# Designing a minibinder for an HTH arsR-type protein

The target is an HTH arsR-type domain-containing protein from Mycoplasmatota.

Target sequence: MNQDKAMMFKALSDENRLTILELLIQGETCGCTLIDKLPISQPTMTYHLNYLANAGLITSCKEGIWKKHHVDKAKIDELIDFLTALKTSEGTCRHD

Starting minibinder: SLINWFIQGANRLPNASLKMKKKLIKELTEISEIFVKEDDGFVEESFSPKKRAQVKAAGRRALEILKELKKNPGDKKLIKRIIEIAKIFAAIQ

The two are predicted to dock like this:
Amino acid sequence: MNQDKAMMFKALSDENRLTILELLIQGETCGCTLIDKLPISQPTMTYHLNYLANAGLITSCKEGIWKKHHVDKAKIDELIDFLTALKTSEGTCRHD
Amino acid sequence: SLINWFIQGANRLPNASLKMKKKLIKELTEISEIFVKEDDGFVEESFSPKKRAQVKAAGRRALEILKELKKNPGDKKLIKRIIEIAKIFAAIQ
């Protein structure tokens, strides 16, 4: 429950993984084009993509010989709902 | 796994061309930074705090050696030290 959210937030706490997510939503869904857009090596790119997939933030499929990646919008909605609940919760801490 | 990538890359260093040595040093540095910064839970479903600490410590040692190896990619003593760290990673697995 909160362990799943913690995993997703941990996945989001990396500059390369955030950049990967941004590129995916812009349509750069192929691993071959992703590697050209980041200053990281192929093993590191593979690690980050697997991290995002294991956290549930992306899905991957094969199209021919290429692997394509897409952001999982339902998982993003889960995070938005959690953050929205935190924002709308009333604090009870007295400051007066 | 990134541990296996480190082991393979380290073992390739002695016989690699200068251009390939520079590429491998960059890759090993990136992998070592990951070992120090975050766990590698996606390559291990779980690992003990002791195993995590060992990976982190070996990663810190690797980063120190790789900084110097970057200055002289052909340094055989530094290459040997990186291979020794790869043996530590192999024992952790």
């Amino acid at each position: 429950m909160n362990q799943d959210k913690a995993m997703m937030f941990k996945a989001l706490s990396d500059e390369n993984r955030l950049t990967i997510l941004e590129l995916l939503i812009q349509g750069e869904t192929c691993g071959c084009t992703l590697i050209d857009k980041l200053p990281i090596s192929q093993p590191t790119m593979t690690y980050h993509l697997n991290y995002l997939a294991n956290a549930g933030l992306i899905t991957s499929c094969k199209e021919g010989i290429w692997k394509k990646h897409h952001v999982d919008k339902a998982k993003i909605d889960e995070l938005i709902d959690f953050l929205t609940a935190l924002k709308t919760s009333e604090g009870t801490c007295r400051h007066d | 796994s990134l541990i296996n990538w480190f082991i393979q890359g380290a073992n390739r260093l002695p016989n690699a061309s200068l251009k390939m040595k520079k590429k491998l040093i960059k890759e090993l540095t990136e992998i070592s930074e990951i070992f120090v910064k975050e766990d590698d839970g996606f390559v291990e479903e779980s690992f003990s705090p002791k195993k995590r600490a060992q990976v982190k410590a070996a990663g810190r040692r690797a980063l120190e050696i790789l900084k110097e190896l970057k200055k002289n990619p052909g340094d055989k003593k530094l290459i040997k030290r990186i291979i020794e760290i790869a043996k530590i990673f192999a024992a952790i697995q």

All structures and binding effects here come from computation rather than experiment.

## Mutant 1

Problem: Briefly, what do leucine in place of the binder's Glu38 and histidine in place of Asp39 do to binding?

Solution: They impair predicted binding, so the starting design remains the current lead. These loop acids form salt bridges, Glu38 with target Arg17 and Asp39 with target Lys10, and Glu38 also rests against target Tyr47. The mutant has no reliable bound arrangement, plausibly because neither replacement offers a negative charge.

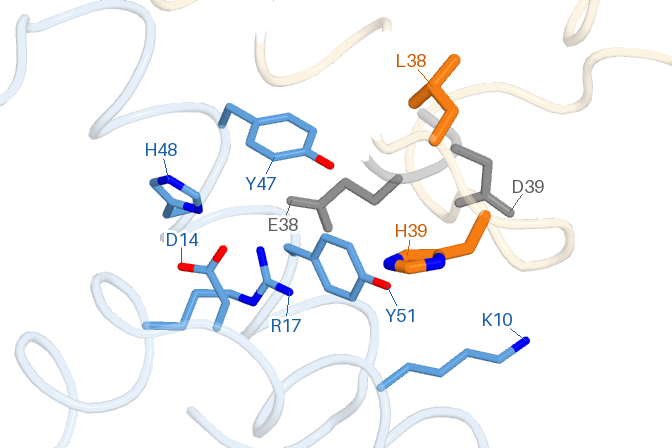
Leucine and histidine (orange) replace Glu38 and Asp39 (gray), with target residues including Lys10, Arg17 and Tyr47 in blue. Dashes in these pictures mark polar contacts in a single prediction; only those that persist from model to model count as bonds in the text.

## Mutant 2

Problem: Would glutamate in place of Lys37 and tyrosine in place of Asp40 improve the current lead?

Solution: No, the predicted change is lateral, and it is not kept. On helix 2, a salt bridge to target Asp14 becomes a meeting of like charges. Binder Glu38 loses its bridge to target Arg17 but also escapes Asp14. In the loop, Tyr40 lies against target Tyr47, which aspartate only grazes, and binder Asp39 gains packing and a hydrogen bond with target Tyr51. Gains and losses seem to cancel.

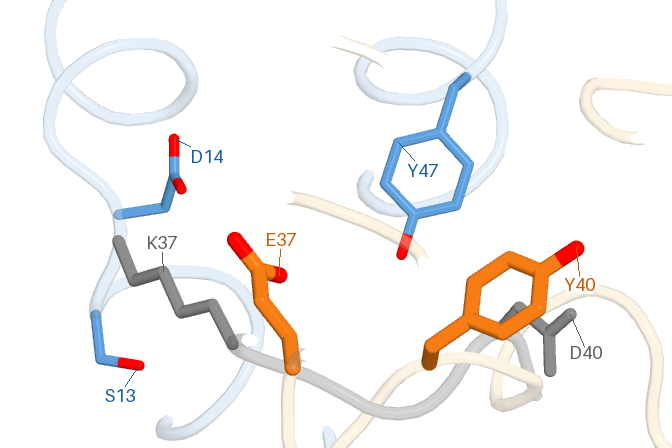
Glutamate and tyrosine replace Lys37 and Asp40 near target Ser13, Asp14 and Tyr47.

## Mutant 3

Problem: Is binding preserved with glutamate in place of the binder's Asp39?

Solution: Yes, predicted binding is essentially preserved, and the current lead stands. The longer acid keeps the charge but loses the salt bridge to target Lys10 and finds no lasting partner. That bridge appears dispensable in this version of the loop.

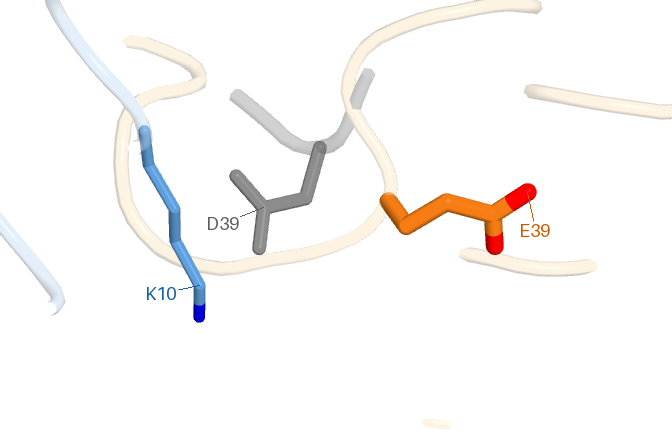
Glutamate replaces Asp39 near target Lys10.

## Mutant 4

Problem: Give a verdict on proline in place of the binder's Lys37 and leucine in place of Phe42: tighter, looser or the same?

Solution: Looser, by prediction, and both are dropped. Lys37 pairs with target Asp14, and the loop's Phe42 leans on target Asn50; the mutant cannot be placed with confidence. Proline may distort helix 2 as well as removing a charge, but either mutation could be responsible.

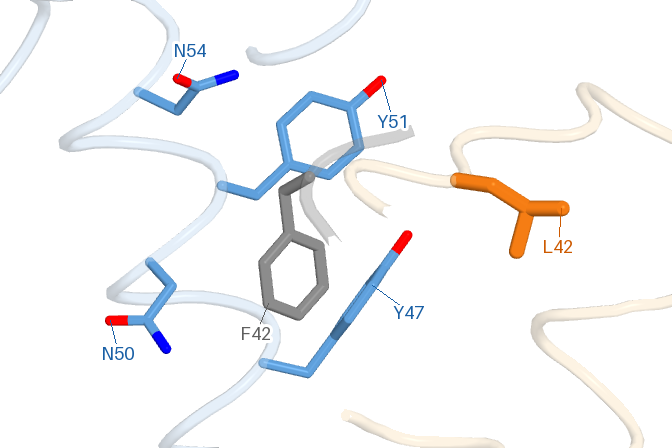
Leucine replaces Phe42, overlaid on the earlier pose near target Tyr47, Asn50, Tyr51 and Asn54.

## Mutant 5

Problem: How do leucine in place of the binder's Gly41 and proline in place of Glu44 affect binding?

Solution: They improve predicted binding, and this mutant becomes the current lead. Neither original loop residue holds the target steadily, nor does Pro44, and Leu41 only brushes target Tyr47. Nearby, however, binder Glu38 gains a hydrogen bond to Tyr47, and binder Asp40 a salt bridge to target Lys10. Removing glycine and adding proline both restrict a backbone, so the pair may settle the loop into a useful shape.

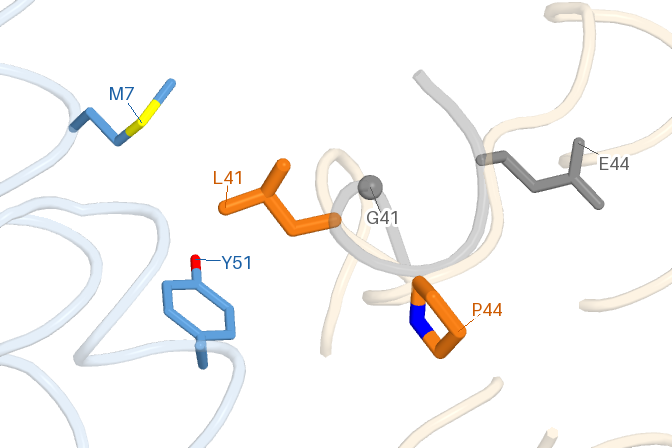
Leucine and proline replace Gly41 and Glu44, shown with target Met7 and Tyr51.

## Mutant 6

Problem: Would glutamate in place of Asp39 improve the current lead, with its altered loop?

Solution: Yes, an improvement is predicted, and it is carried forward. Neither acid has a steady target contact here, so the effect looks indirect. Binder Asp40 gains packing against target Lys10 and a backbone hydrogen bond with target Tyr51. Binder Phe42 gains a backbone hydrogen bond with target Tyr47, while binder Glu38 stops packing against that ring. The same mutation is neutral in mutant 3, so its value depends on its neighbours.

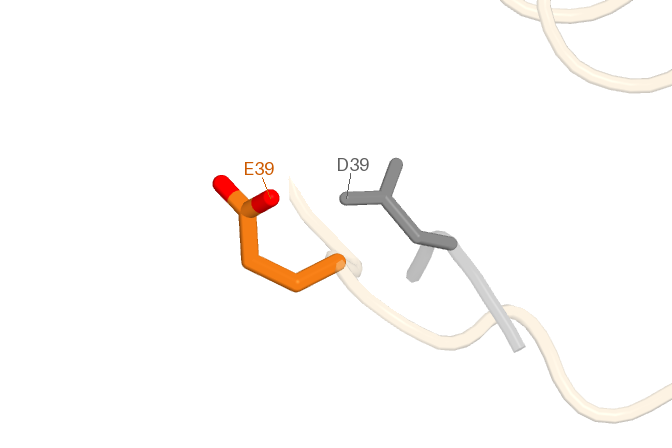
Glutamate replaces Asp39, with no target residue close enough to draw.

## Mutant 7

Problem: Is binding preserved with tryptophan in place of the binder's Glu38 and valine in place of Asp40?

Solution: No, predicted binding is greatly reduced, and the current lead stays. Glu38 engages target Arg17, Tyr47 and Tyr51, while Asp40 holds target Lys10 and Tyr51. No dependable complex emerges for the mutant. Hydrophobic side chains cannot replace either salt bridge, and tryptophan may also crowd the loop.

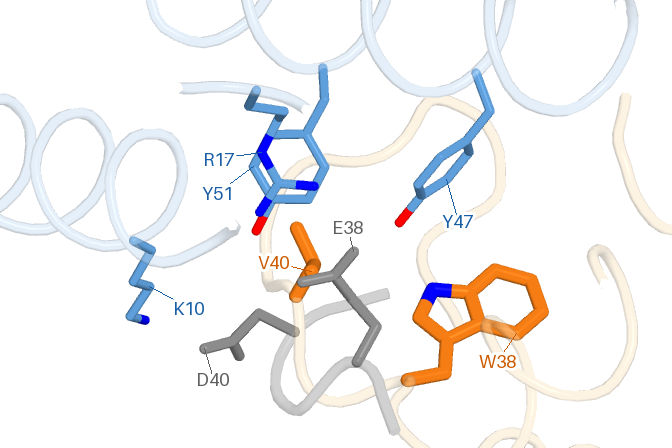
Tryptophan and valine replace Glu38 and Asp40, overlaid on the earlier pose near target Lys10, Arg17, Tyr47 and Tyr51.

## Mutant 8

Problem: With threonine in place of the binder's Ile34 and lysine in place of Leu41, is binding tighter, looser or the same?

Solution: Much looser, as modelled, so neither is kept. Ile34, on helix 2, sits against target Thr44 and Tyr47; the smaller, polar threonine reaches only Tyr47. Lys41 retains leucine's contact with Tyr47 and adds target Tyr51. Elsewhere, binder Glu27 loses target Pro43, and binder Asp40 loses target Lys10. Poorer helix packing and a disturbed loop could both contribute.

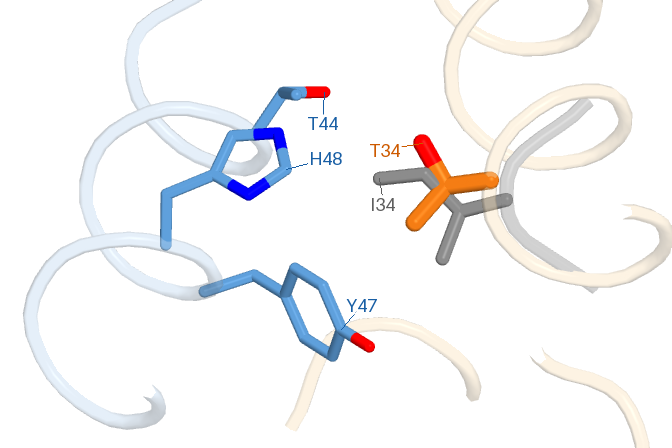
Threonine replaces Ile34 near target Thr44, Tyr47 and His48.

## Mutant 9

Problem: Briefly, what does leucine in place of the binder's Ile34 do to binding?

Solution: It sharply impairs predicted binding, so isoleucine stays. Leucine keeps target Tyr47 but loses target Thr44. In the binder's loop, Glu38 and Asp40 let go of target Tyr51, and Asp40 stops packing against target Lys10. Leucine and isoleucine match in size but branch differently, which suggests that shape matters here beyond hydrophobicity.

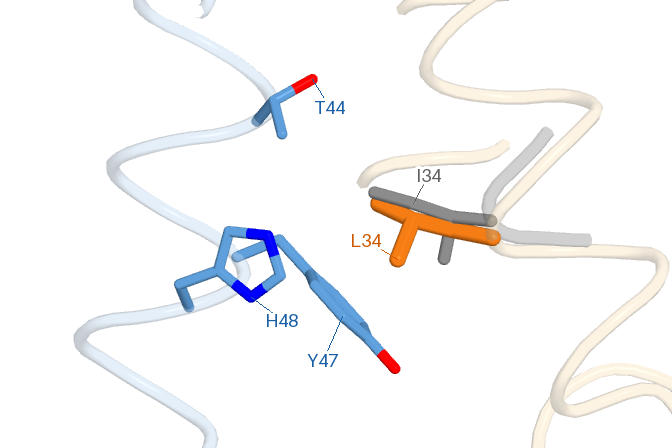
Leucine replaces Ile34 near target Thr44, Tyr47 and His48.

## Mutant 10

Problem: Would alanine in place of Glu38 improve the current lead?

Solution: No, it is a large predicted setback and is discarded. Glu38 forms a salt bridge with target Arg17, hydrogen-bonds to target Tyr47 and lies against target Tyr51. Alanine makes no lasting contact. In this loop, those interactions apparently outweigh the cost of placing an acid near target Asp14.

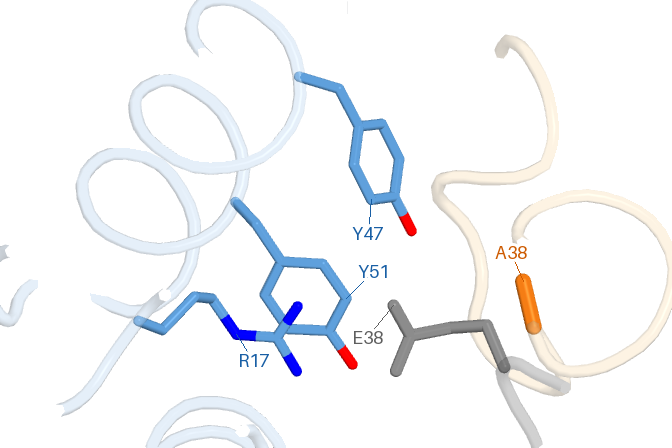
Alanine replaces Glu38 near target Arg17, Tyr47 and Tyr51.

## Mutant 11

Problem: Is binding preserved with glycine in place of the binder's Glu38 and alanine in place of Phe42?

Solution: Preserved and improved, by prediction, and this becomes the current lead. Gly38 has no steady contact, and Ala42 merely grazes target Tyr47, giving up phenylalanine's spread across target Tyr47, Asn50, Tyr51 and Asn54. But binder Glu39 now takes over Glu38's former partners, and binder Leu41 leaves Tyr47 and rests on Tyr51 and Asn54.

On helix 2, Lys26 gains a hydrogen bond to the backbone of target Pro39, and Glu30 gains packing against target Thr44. Less favorably, binder Lys37 nears the like-charged target Arg17, and binder Asp40 keeps only its salt bridge. Glycine's flexibility, the room left by phenylalanine, or both may allow a rearrangement that mutant 10 does not show.

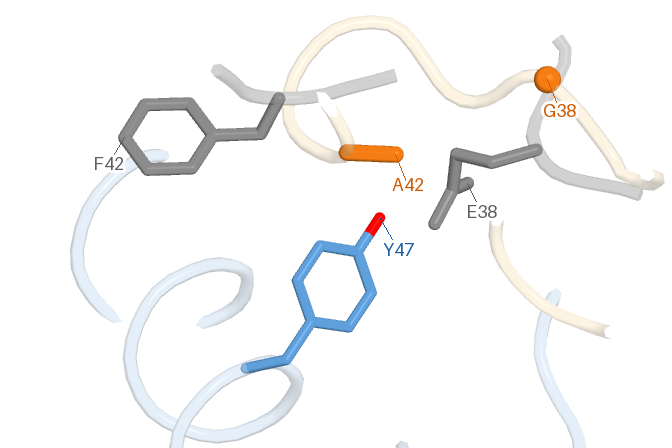
Glycine and alanine replace Glu38 and Phe42 near target Tyr47, with the earlier binder overlaid on the mutant's pose.

## Mutant 12

Problem: What is the verdict on tyrosine in place of both Glu27 and Leu41 of the binder: tighter, looser or the same?

Solution: Far looser binding is predicted, and the current lead stands. Glu27, on helix 2, lies against target Ser41 and Pro43, and the loop's Leu41 against target Tyr51 and Asn54. The mutant finds no convincing placement. A bulky ring may fit poorly at either site, but the contacts cannot say which.

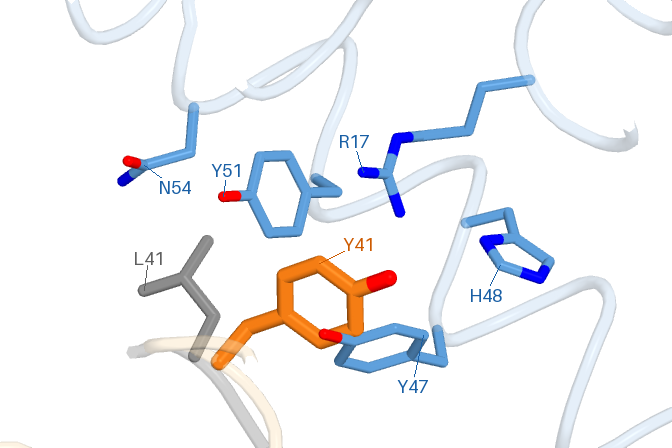
Tyrosine replaces Leu41, overlaid on the earlier pose near target Tyr47, Tyr51 and Asn54.

## Mutant 13

Problem: How does arginine in place of both Leu2 and Ala42 of the binder affect binding?

Solution: It severely impairs predicted binding, and neither mutation is kept. Leu2, on helix 1, rests on target Tyr47, which Ala42 lightly touches. How the mutant would sit is uncertain. Long, charged side chains probably suit this aromatic surface less well than compact nonpolar ones.

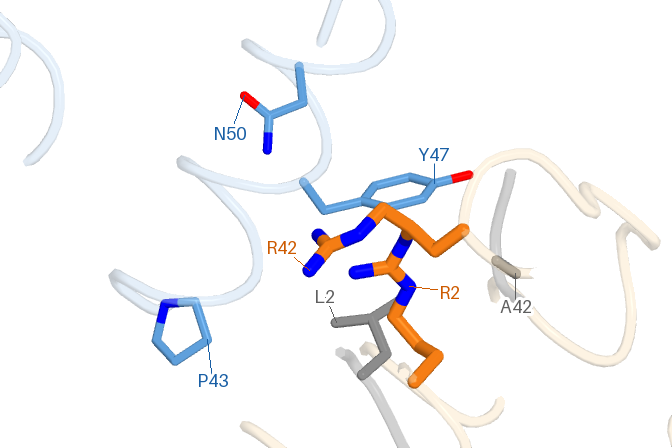
Arginines replace Leu2 and Ala42 near target Pro43, Tyr47 and Asn50.

## Mutant 14

Problem: Would aspartate in place of Glu39 and glycine in place of Leu41 improve the current lead?

Solution: No, restoring these starting residues is a large predicted setback, so both are rejected. Asp39 keeps glutamate's contacts with target Arg17, Tyr47 and Tyr51. Gly41 only skims those tyrosines, losing leucine's packing against target Tyr51 and Asn54. Binder Asp40 gains a hydrogen bond to Tyr51, while binder Lys26 loses its bond to target Pro39. Lost packing and a floppier loop are plausible causes, though the shorter acid may contribute.

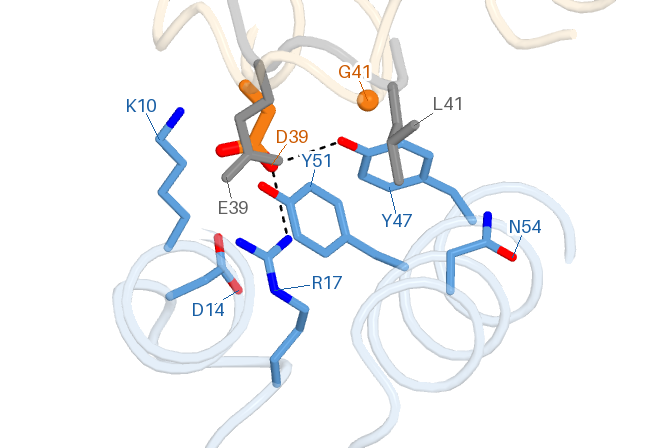
Aspartate and glycine replace Glu39 and Leu41 near target Arg17, Tyr47, Tyr51 and Asn54.

## Mutant 15

Problem: Is binding preserved with glycine in place of the binder's Leu2 and tyrosine in place of Glu39?

Solution: No, computed binding falls steeply, and the current lead remains. Glycine removes a side chain that covers target Tyr47, and tyrosine cannot reproduce Glu39's salt bridge with target Arg17. Either loss could matter, but there is no trustworthy bound structure to inspect.

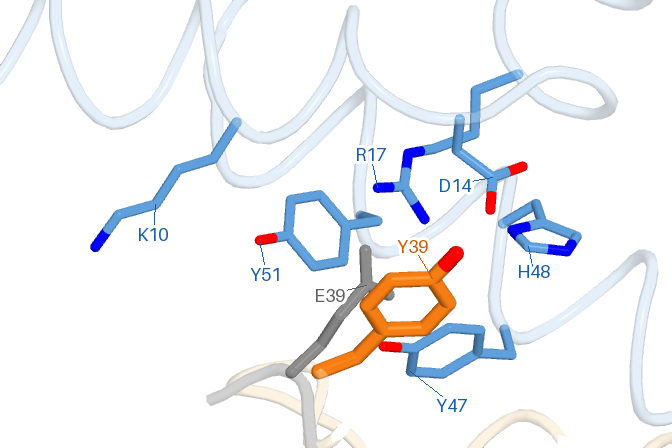
Tyrosine replaces Glu39, overlaid on the earlier pose near target Asp14, Arg17, Tyr47 and Tyr51.

## Mutant 16

Problem: Give a verdict on threonine in place of the binder's Ile34 and valine in place of Glu39: tighter, looser or the same?

Solution: Much looser, by prediction, and both are dropped. The mutant has no well-defined position on the target. Threonine puts a polar group where Ile34 meets target Tyr47, and valine can neither pair with target Arg17 nor offer Tyr47 a side-chain hydrogen bond. Helix and loop may both lose their hold.

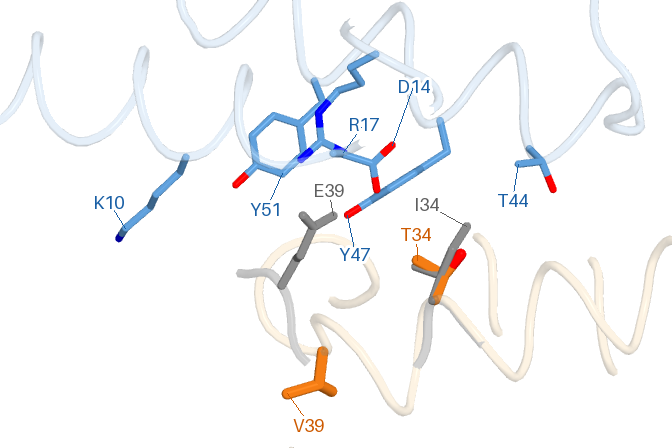
Threonine and valine replace Ile34 and Glu39, overlaid on the earlier pose near target Arg17, Thr44, Tyr47 and Tyr51.

## Mutant 17

Problem: Briefly, what do glutamate in place of the binder's Lys37 and phenylalanine in place of Ala42 do to binding?

Solution: They greatly impair predicted binding, leaving the current lead unchanged. No reliable complex emerges. Glutamate would repel target Asp14, lysine's salt-bridge partner, and phenylalanine may no longer fit where Ala42 brushes target Tyr47. Both residues are tolerated in mutant 2, so the penalty probably depends on the remodelled loop.

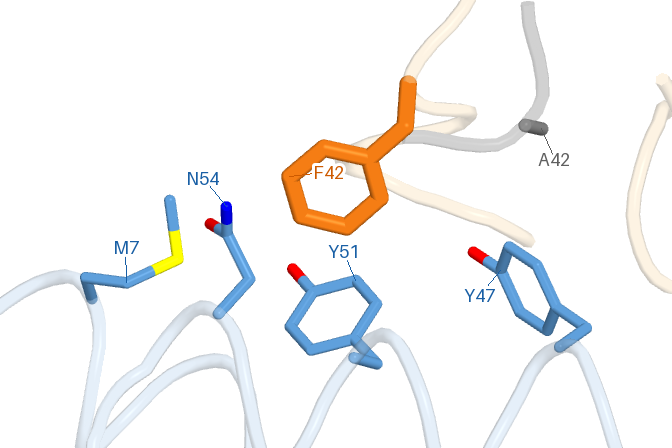
Phenylalanine replaces Ala42, overlaid on the earlier pose near target Met7, Tyr47, Tyr51 and Asn54.

## What this target wants

The best design is mutant 11, predicted to bind far better than the start, with a confidently modelled interface. It carries Gly38, Glu39, Leu41, Ala42 and Pro44.

Final sequence: SLINWFIQGANRLPNASLKMKKKLIKELTEISEIFVKGEDLAVPESFSPKKRAQVKAAGRRALEILKELKKNPGDKKLIKRIIEIAKIFAAIQ

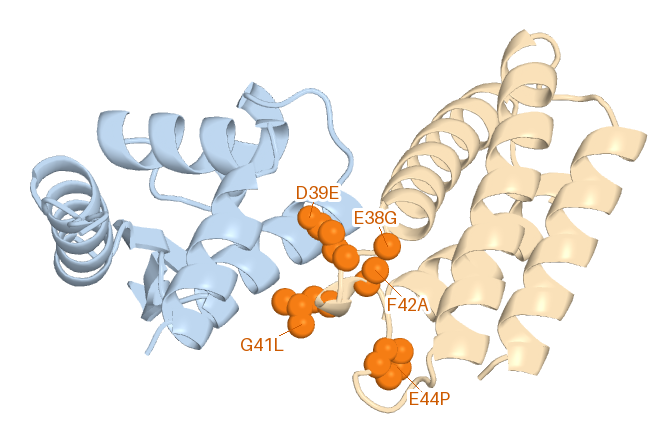
The final complex shows the target in pale blue, the binder in pale orange and the side chains that differ from the start as orange spheres.

On the binder's helices, the predictions favor nonpolar side chains: Leu2 and Ile34 against target Tyr47, and Trp5 and Ile31 against target Pro43. Beside them, binder Lys26, Glu27 and Glu30 engage the target between Pro39 and Thr44, with Glu30 hydrogen-bonding to target Ser41 and Thr44. Binder positions 5, 26, 30 and 31 are never varied, so their importance is inferred from contacts alone.

Around the binder's loop, the predictions favor Lys37 facing target Asp14, Asp40 facing target Lys10, and Leu41 against target Tyr51 and Asn54. They also favor a glutamate reaching target Arg17 and Tyr47, supplied from binder position 38 or, when positions 38 and 42 are both small, from position 39.

They disfavor changing Ile34's shape and removing that glutamate with no acid to take over. Replacing Leu2 or Leu41, or enlarging Ala42 in the final loop, also looks costly, although that evidence comes only from paired mutations.